A nanobody against a Natronorubrum DUF7344 protein

A glutamate sits on a helix of the DUF7344 domain-containing protein from Natronorubrum, with a second glutamate beside it and a short strand nearby. This is the site the nanobody faces. All structures and binding outcomes here come from computation, and none has been measured.

The target sequence: MAHDKSDGSSTDGGCELLSSVDGGTETYRRLGLLLDVLSNCHRRFALYYLLEHEVATVEELTQYLLREYQERPSLEHGGGDFDAVHTALVHGTLPKLAGAGIVEYDTRSQMVRYRRCYTELPPLLAACATLEGVSVSVD

The starting nanobody: QVQLVESGGALVQPGGSLRLSCAASGFTSSDYHARWYRQAPGKEREWVAGMNRDGRHISYEDSVKGRFTISRDDARNTVYLQMNSLKPEDTAVYYCNVYSDGQYWGQGTQVTVSS

Predicted structure:
Amino acid sequence: MAHDKSDGSSTDGGCELLSSVDGGTETYRRLGLLLDVLSNCHRRFALYYLLEHEVATVEELTQYLLREYQERPSLEHGGGDFDAVHTALVHGTLPKLAGAGIVEYDTRSQMVRYRRCYTELPPLLAACATLEGVSVSVD
Amino acid sequence: QVQLVESGGALVQPGGSLRLSCAASGFTSSDYHARWYRQAPGKEREWVAGMNRDGRHISYEDSVKGRFTISRDDARNTVYLQMNSLKPEDTAVYYCNVYSDGQYWGQGTQVTVSS
Repeated sequence: MAHDKSDGSSTDGGCELLSSVDGGTETYRRLGLLLDVLSNCHRRFALYYLLEHEVATVEELTQYLLREYQERPSLEHGGGDFDAVHTALVHGTLPKLAGAGIVEYDTRSQMVRYRRCYTELPPLLAACATLEGVSVSVD
Repeated sequence: QVQLVESGGALVQPGGSLRLSCAASGFTSSDYHARWYRQAPGKEREWVAGMNRDGRHISYEDSVKGRFTISRDDARNTVYLQMNSLKPEDTAVYYCNVYSDGQYWGQGTQVTVSS
């Protein structure tokens, strides 16, 4: 698989994927990956926060998720208290997002930084936010 | 009530230095994550530097590494951004941000780097 998208020629261990001349196959793979990422509420809500703030600690993300879930009692998130959501972020959510190249996750500092590797992700996430009644405005 | 007030923004020549301050009032302690963001005209706001509440984990956006230093004075409840070797690209409104039990933002201070 070879593809490259380049707009700024950045390659510093960032999120560059080579563009594929077979755009049809790569398009389906990217769509499948993004829809899989968006299929889980912990991943969606973490990304809502990170799109707005770019960086967060795991603690910040945990508190944000708990607050948003408390406002949405009908949402089946499978989480419980702080410790349960924190554990899910550390062991599941953030490793999955990091493996997909969507975030940088430093487990020692517990810092998470959003990477803008997928130009398709923000519009998709905005559609999800609309459906879930999430505001991402900054005060 | 919590307030963040930035100061220290100015017009400087390329290669110059500035120190921005963010006075945090309404907090009873300095137990918060501290960050600086900036927004240049016509661009989205971007993160510049951060320091975790423990004071041990400091990070910088790549373009400012080695030139900018975030620090804090816990006794004065003030966060600083020392900016050296300033470039025209650093021209922006700089915002202080802290996280404790939620997000808090200052109103911003203008930094202009121009000859």

Residues are numbered sequentially along each chain, not by an antibody scheme. The glutamate is the target's Glu60. Each mutant is built on and compared with the template, the best design so far. Changes are always in the nanobody, and the partners they touch are the target's.

Arg35 in CDR1 forms a salt bridge with Glu60 and rests on Val55, while Tyr99 in CDR3 lies against Glu60 and hydrogen-bonds to Gln63. True or false: Arg35Leu+Tyr99Phe changes binding very little? False; predicted binding deteriorates sharply, and no reliable pose emerges. A charge and a hydroxyl disappear together, so this mutant cannot tell their effects apart.

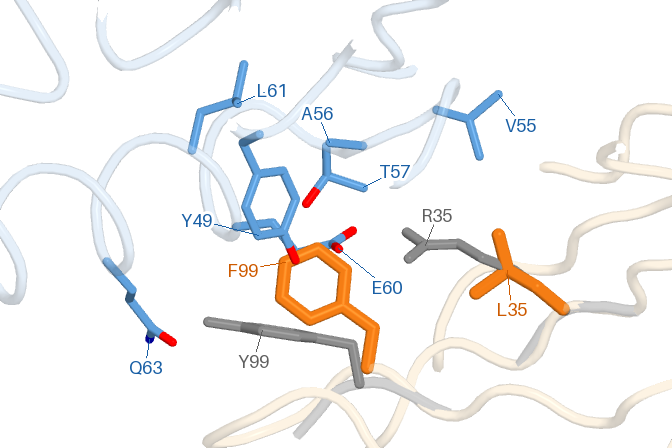
Arg35Leu+Tyr99Phe near the target's Val55, Glu60 and Gln63, with old side chains gray, new ones orange and target residues blue. Throughout, dashed lines are the polar contacts of just the one model drawn; the description keeps to bonds found in a majority of the models.

How would you characterise the impact of Tyr99Ile alone, which replaces that ring against Glu60 and Gln63? The modelled bound state is greatly destabilised, with no trustworthy placement. A short, branched side chain probably cannot cover the helix as a flat ring does.

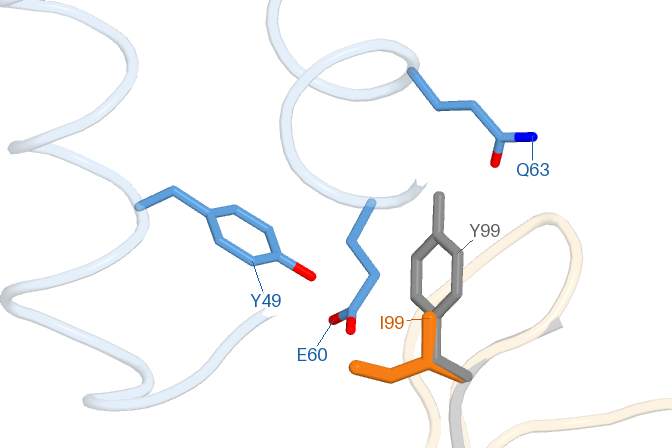
Tyr99Ile beside the target's Tyr49, Glu60 and Gln63.

His33 in CDR1 leans on Thr57, and Gln103 in CDR3 touches His53 and hydrogen-bonds to Tyr49 and Glu60. Does His33Asn+Gln103Asn do anything to binding? Yes, it is predicted to strengthen it, and this becomes the template. Asn33 now hydrogen-bonds to Glu60, while Asn103 keeps Tyr49 and His53 but lets Glu60 go. The nanobody's Asp62 also no longer sits near the like-charged target Asp12. Small amides may suit this polar surface, though neither change can be credited alone.

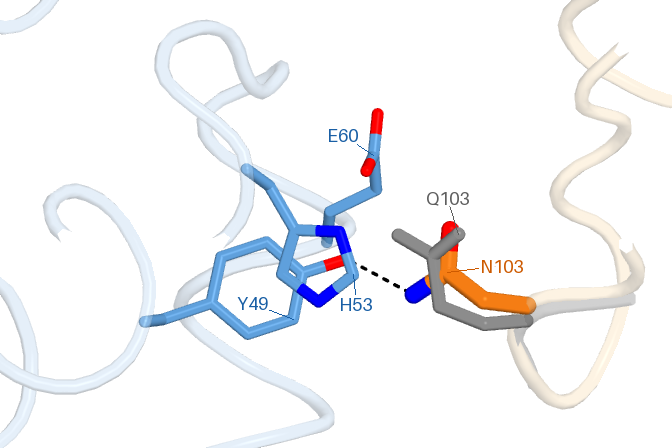
Gln103Asn with the target's Tyr49, His53 and Glu60.

Asn52 in CDR2 hydrogen-bonds to the backbone of Ser109. True or false: Asn52His makes little difference? True; computed binding is about the same, and the template stays. The histidine only grazes Thr57, Ser109 and Met111, and Asn33 loses its bond to Glu60. Neither hydrogen bond appears essential.

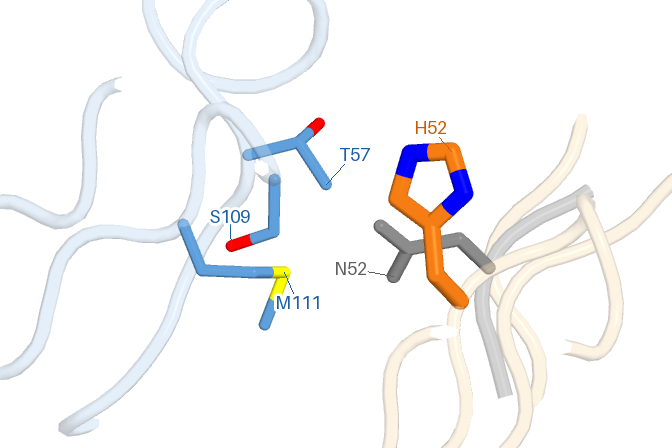
Asn52His among the target's Thr57, Ser109 and Met111.

Arg53 in CDR2 forms a salt bridge with Glu59, and Gly102 in CDR3 has no steady partner. What is the impact of Arg53Lys+Gly102Arg on the bound state? It is stabilised in the prediction, and both changes are carried forward. Lys53 keeps the salt bridge and Arg102 just brushes Asp139. Extra positive charge may suit the acidic site, but the contacts explain little.

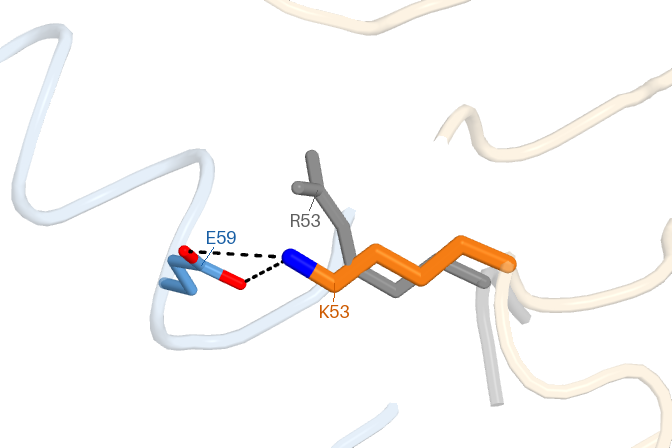
Arg53Lys next to the target's Glu59.

Arg35 still holds Glu60 and Val55, whereas Ser100 in CDR3 scarcely reaches Gln63. Does Arg35Ile+Ser100Ile affect binding at all? Yes, it is expected to weaken it severely, and the nanobody finds no convincing position. Isoleucine cannot pair with a carboxylate, which makes position 35 the likelier cause.

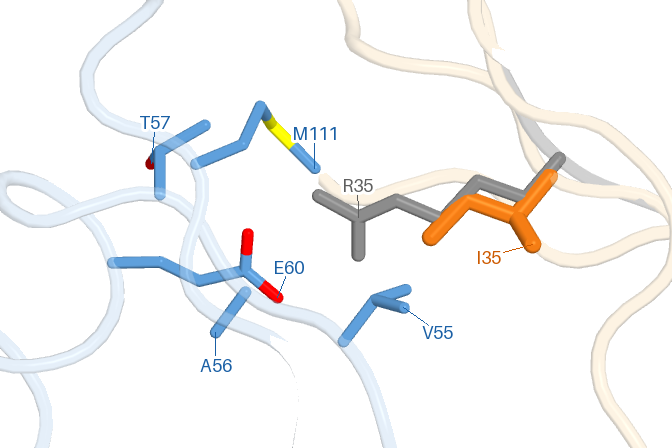
Arg35Ile near the target's Val55, Thr57 and Glu60.

In this template Asn33 only skims Thr57 and Glu60, and Asn103 bonds to Tyr49 while resting on His53. True or false: Asn33Gly+Asn103Arg leaves binding much as it is? False; modelled binding falls steeply, and the pose is uncertain. Arginine may be too long for the space by Tyr49, or glycine may loosen CDR1.

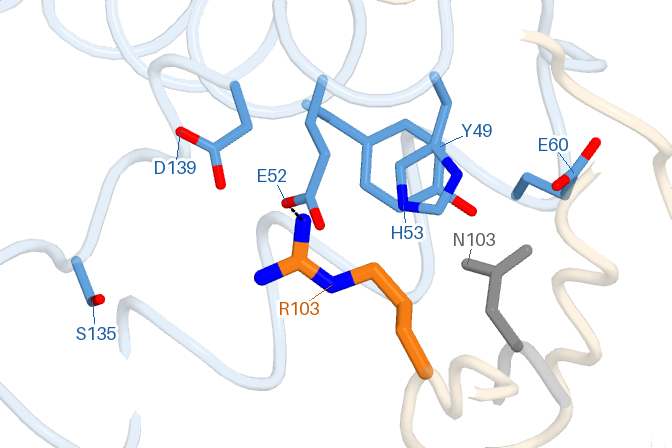
Asn103Arg near the target's Tyr49, His53 and Glu60.

Tyr99 offers its ring to Glu60 and its hydroxyl to Gln63. How would you describe the effect of Tyr99Phe by itself? The predicted bound state is essentially unaltered, so tyrosine stays. Phenylalanine lies against both residues without the hydrogen bond, suggesting that the ring is what counts. Although the template has since changed, this points to Arg35Leu as the trouble in the first mutant.

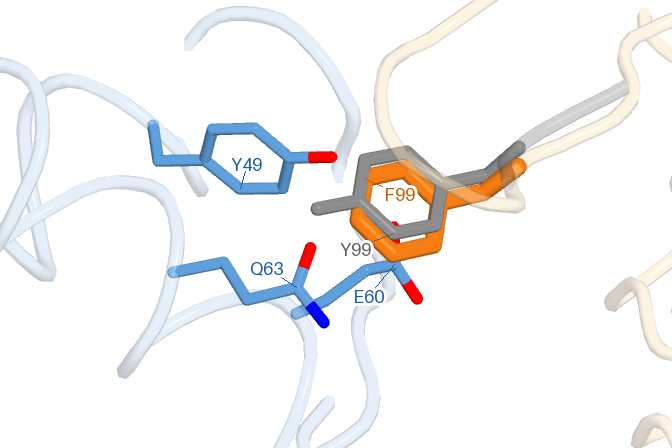
Tyr99Phe against the target's Tyr49, Glu60 and Gln63.

Does Asn103Val, which replaces the amide touching Tyr49 and His53, do anything to binding? Yes, it weakens predicted binding. Valine still meets His53 but cannot hydrogen-bond to Tyr49, and the nanobody's Tyr99 loses its bond to Gln63. Since that second bond seems dispensable, the missing link to Tyr49 is the more plausible reason.

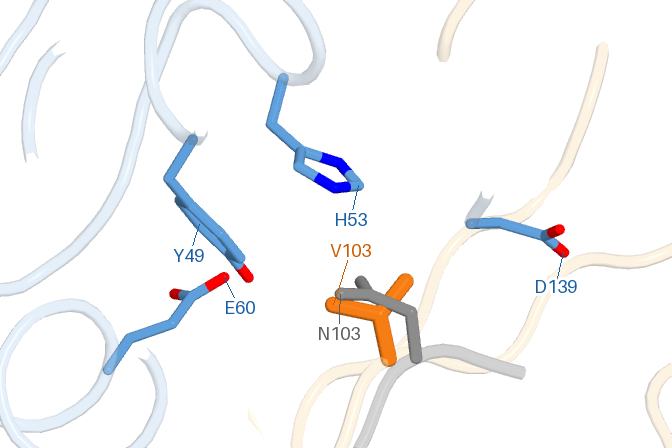
Asn103Val beside the target's Tyr49 and His53.

Arg35 and Tyr99 both meet Glu60, one by charge and the other by packing. True or false: Arg35His+Tyr99Ile hardly alters binding? False; computed binding is far poorer, with no dependable pose. Histidine is short and mostly uncharged, but Tyr99Ile is damaging alone in the starting design, so little is learned about histidine.

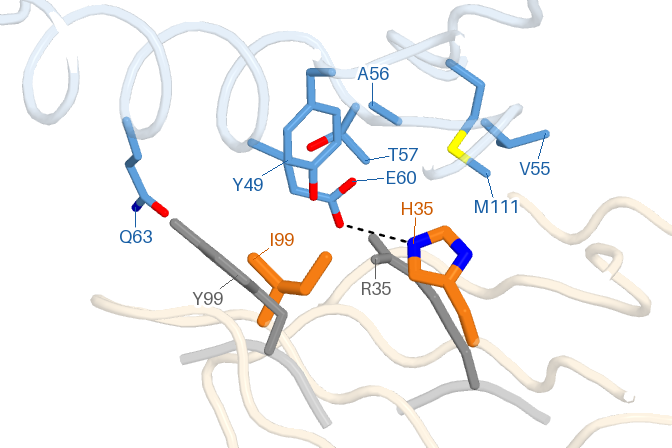
Arg35His+Tyr99Ile around the target's Val55, Glu60 and Gln63.

Arg35 spans Val55 and Glu60, and Asn103 engages Tyr49 and His53. What does Arg35Phe+Asn103Ile do to the bound state? The modelled complex is heavily destabilised and its geometry unresolved. Both replacements are hydrophobic, probably leaving polar target groups without partners.

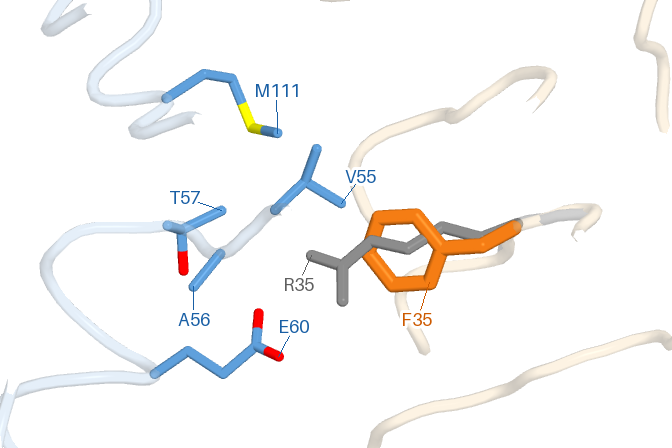
Arg35Phe near the target's Val55, Glu60 and Met111.

Arg102 has only a glancing contact with Asp139, while Arg35 pairs with Glu60. Does Arg35Val+Arg102Tyr matter for binding? Yes, predicted binding is much weaker, and no credible arrangement appears. Two positive charges leave an acidic site, and the one in a salt bridge is presumably the greater loss.

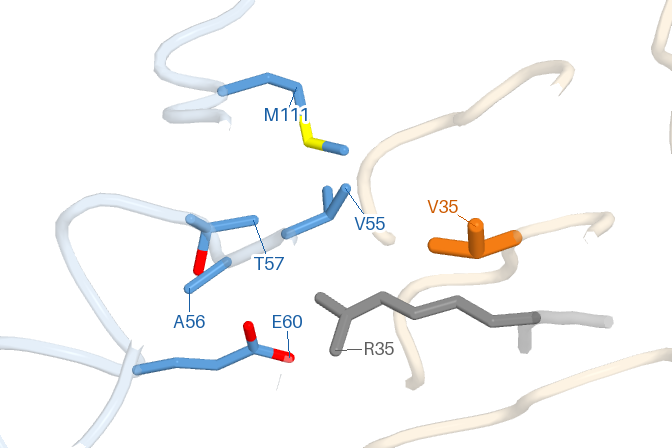
Arg35Val near the target's Val55, Thr57 and Glu60.

Tyr99 continues to lie on Glu60 and bond to Gln63. True or false: Tyr99Trp changes binding very little? False; predicted binding improves, and this is the new template. Tryptophan spreads over Glu59, Glu60 and Gln63, although Asn103 slips off His53. A broad aromatic face seems to be rewarded here, which fits phenylalanine matching tyrosine and isoleucine falling far short.

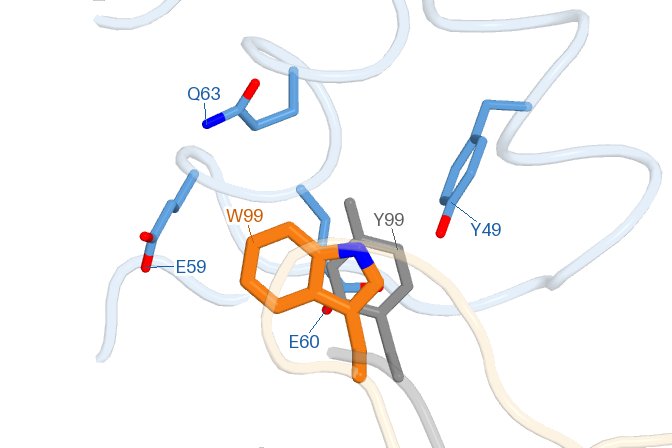
Tyr99Trp with the target's Glu59, Glu60 and Gln63.

Trp99 now covers that stretch of helix, with Arg35 still on Val55 and Glu60. How would you characterise the impact of Arg35Lys+Trp99Ile? The computed bound state is strongly destabilised, leaving no clear pose. Lysine preserves the charge, so losing the ring may be explanation enough.

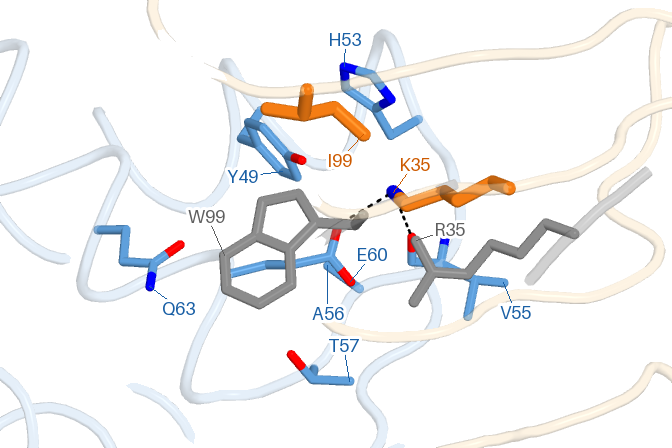
Arg35Lys+Trp99Ile near the target's Val55, Glu60 and Gln63.

Asn52 now rests on Met111, and Asn103 hydrogen-bonds to Tyr49. Does Asn52Ser+Asn103Leu have any effect on binding? Yes, it is predicted to weaken it greatly, and the nanobody cannot be placed with confidence. Like valine, leucine has no polar group for Tyr49, though the smaller serine may also cost contact with Met111.

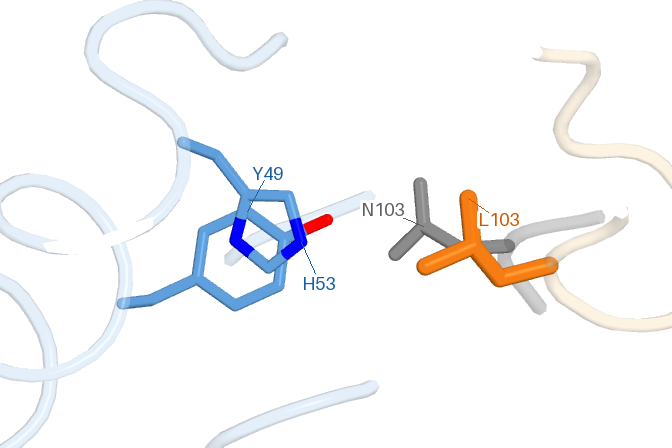
Asn103Leu beside the target's Tyr49 and His53.

Asn33 hydrogen-bonds to Glu60 in this template, and the backbone of Asp101 in CDR3 bonds to Arg67. True or false: Asn33Phe+Asp101Gly barely shifts binding? False; modelled binding deteriorates badly. Phe33 packs against Val55, Ala56, Thr57 and Met111, while Gly101 has no lasting contact. Arg35 trades its packing on Val55 for a bond to that residue's backbone, and the nanobody's Arg45 and Asp62 gain salt bridges to Asp139 and Arg113. The new contacts do not explain the drop, which may reflect lost polar bonds or a floppier CDR3.

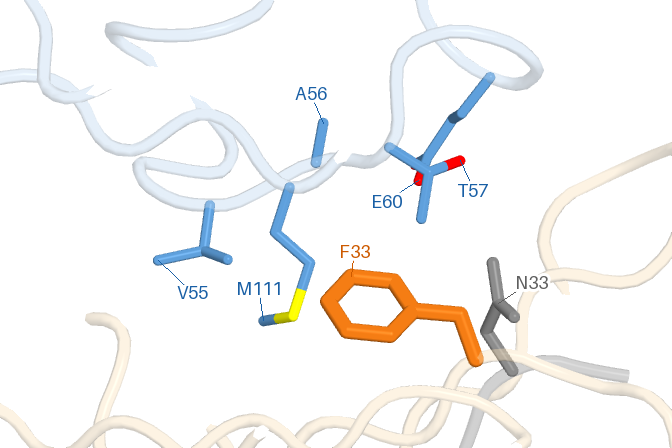
Asn33Phe among the target's Val55, Ala56, Thr57 and Met111.

With Arg35 on Val55 and Glu60, and Asp101 bonded to Arg67, what is the impact of Arg35Lys+Asp101Glu? The bound state is predicted to be destabilised. Lys35 keeps the salt bridge but bonds to the backbone of Val55 instead of packing on it. Glu101 retains the link to Arg67, and Asn52 leaves Met111. Charge may preserve the pose while arginine's flat tip fits better, though the glutamate could share the blame.

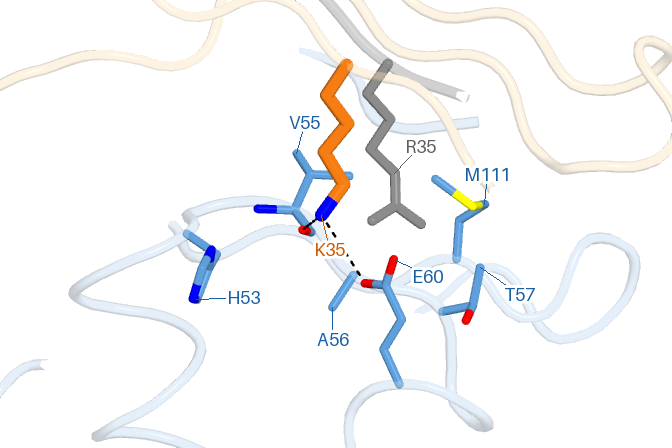
Arg35Lys with the target's Val55 and Glu60.

Asn33 and Arg35 both reach Glu60, and the arginine also touches Val55. Does Asn33Phe+Arg35Gln do anything to binding? Yes, expected binding is far weaker, with no settled pose. Glutamine is polar but neutral, so the salt bridge is probably missed. However, Phe33 also appears in another poor mutant and may contribute.

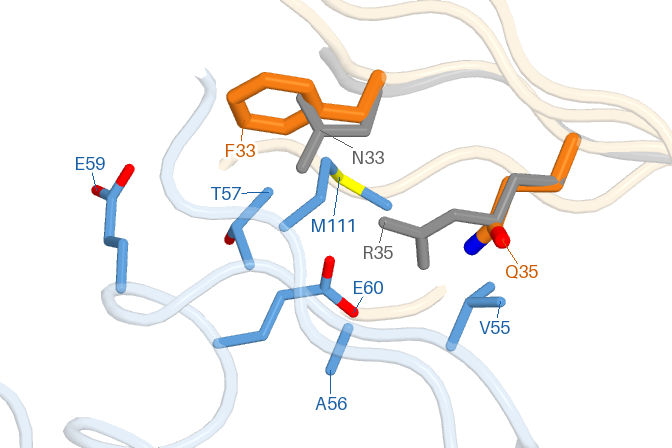
Asn33Phe+Arg35Gln near the target's Val55, Thr57 and Glu60.

The best design overall carries His33Asn+Arg53Lys+Tyr99Trp+Gly102Arg+Gln103Asn. It is predicted to bind far better than the starting nanobody, with a confidently modelled interface.

Its sequence: QVQLVESGGALVQPGGSLRLSCAASGFTSSDYNARWYRQAPGKEREWVAGMNKDGRHISYEDSVKGRFTISRDDARNTVYLQMNSLKPEDTAVYYCNVWSDRNYWGQGTQVTVSS

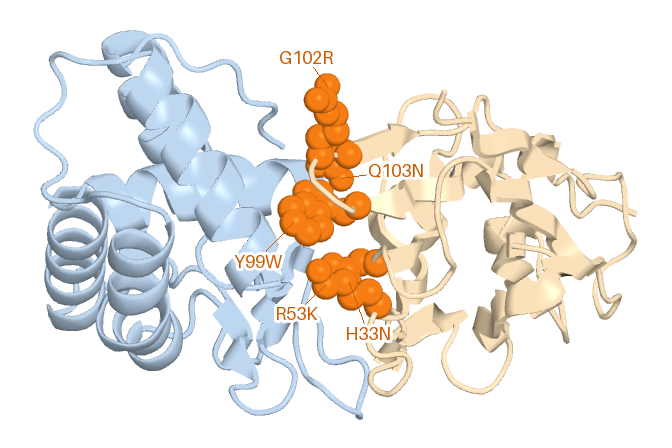
The whole final complex, with the target pale blue, the nanobody pale orange and side chains that differ from the start as orange spheres.

So what does this target want? The predictions favor a binder organised around the target's Glu60: arginine at 35 to pair with it and rest on Val55, and an aromatic ring at 99, preferably tryptophan, across Glu59, Glu60 and Gln63. They also favor a small amide at 103 for Tyr49. Asparagine at 33 for Glu60, lysine at 53 for Glu59 and arginine at 102 belong to improved designs, though each arrives with a second change. Asp101 links to Arg67 through its backbone, and position 52 tolerates histidine. The framework's Tyr37 on His53 and Trp47 on Glu54, Val55 and Arg113 complete the site, along with CDR2's His57 on Ser109, but these remain untested.

The predictions disfavor isoleucine at 99 and aliphatic side chains at 103. Every mutant that replaces Arg35 or puts phenylalanine at 33 also fares worse, although these changes are never tested alone. Added hydrophobic bulk looks like a poor trade wherever it costs this target a charged or hydrogen-bonding partner, with the ring at 99 the exception.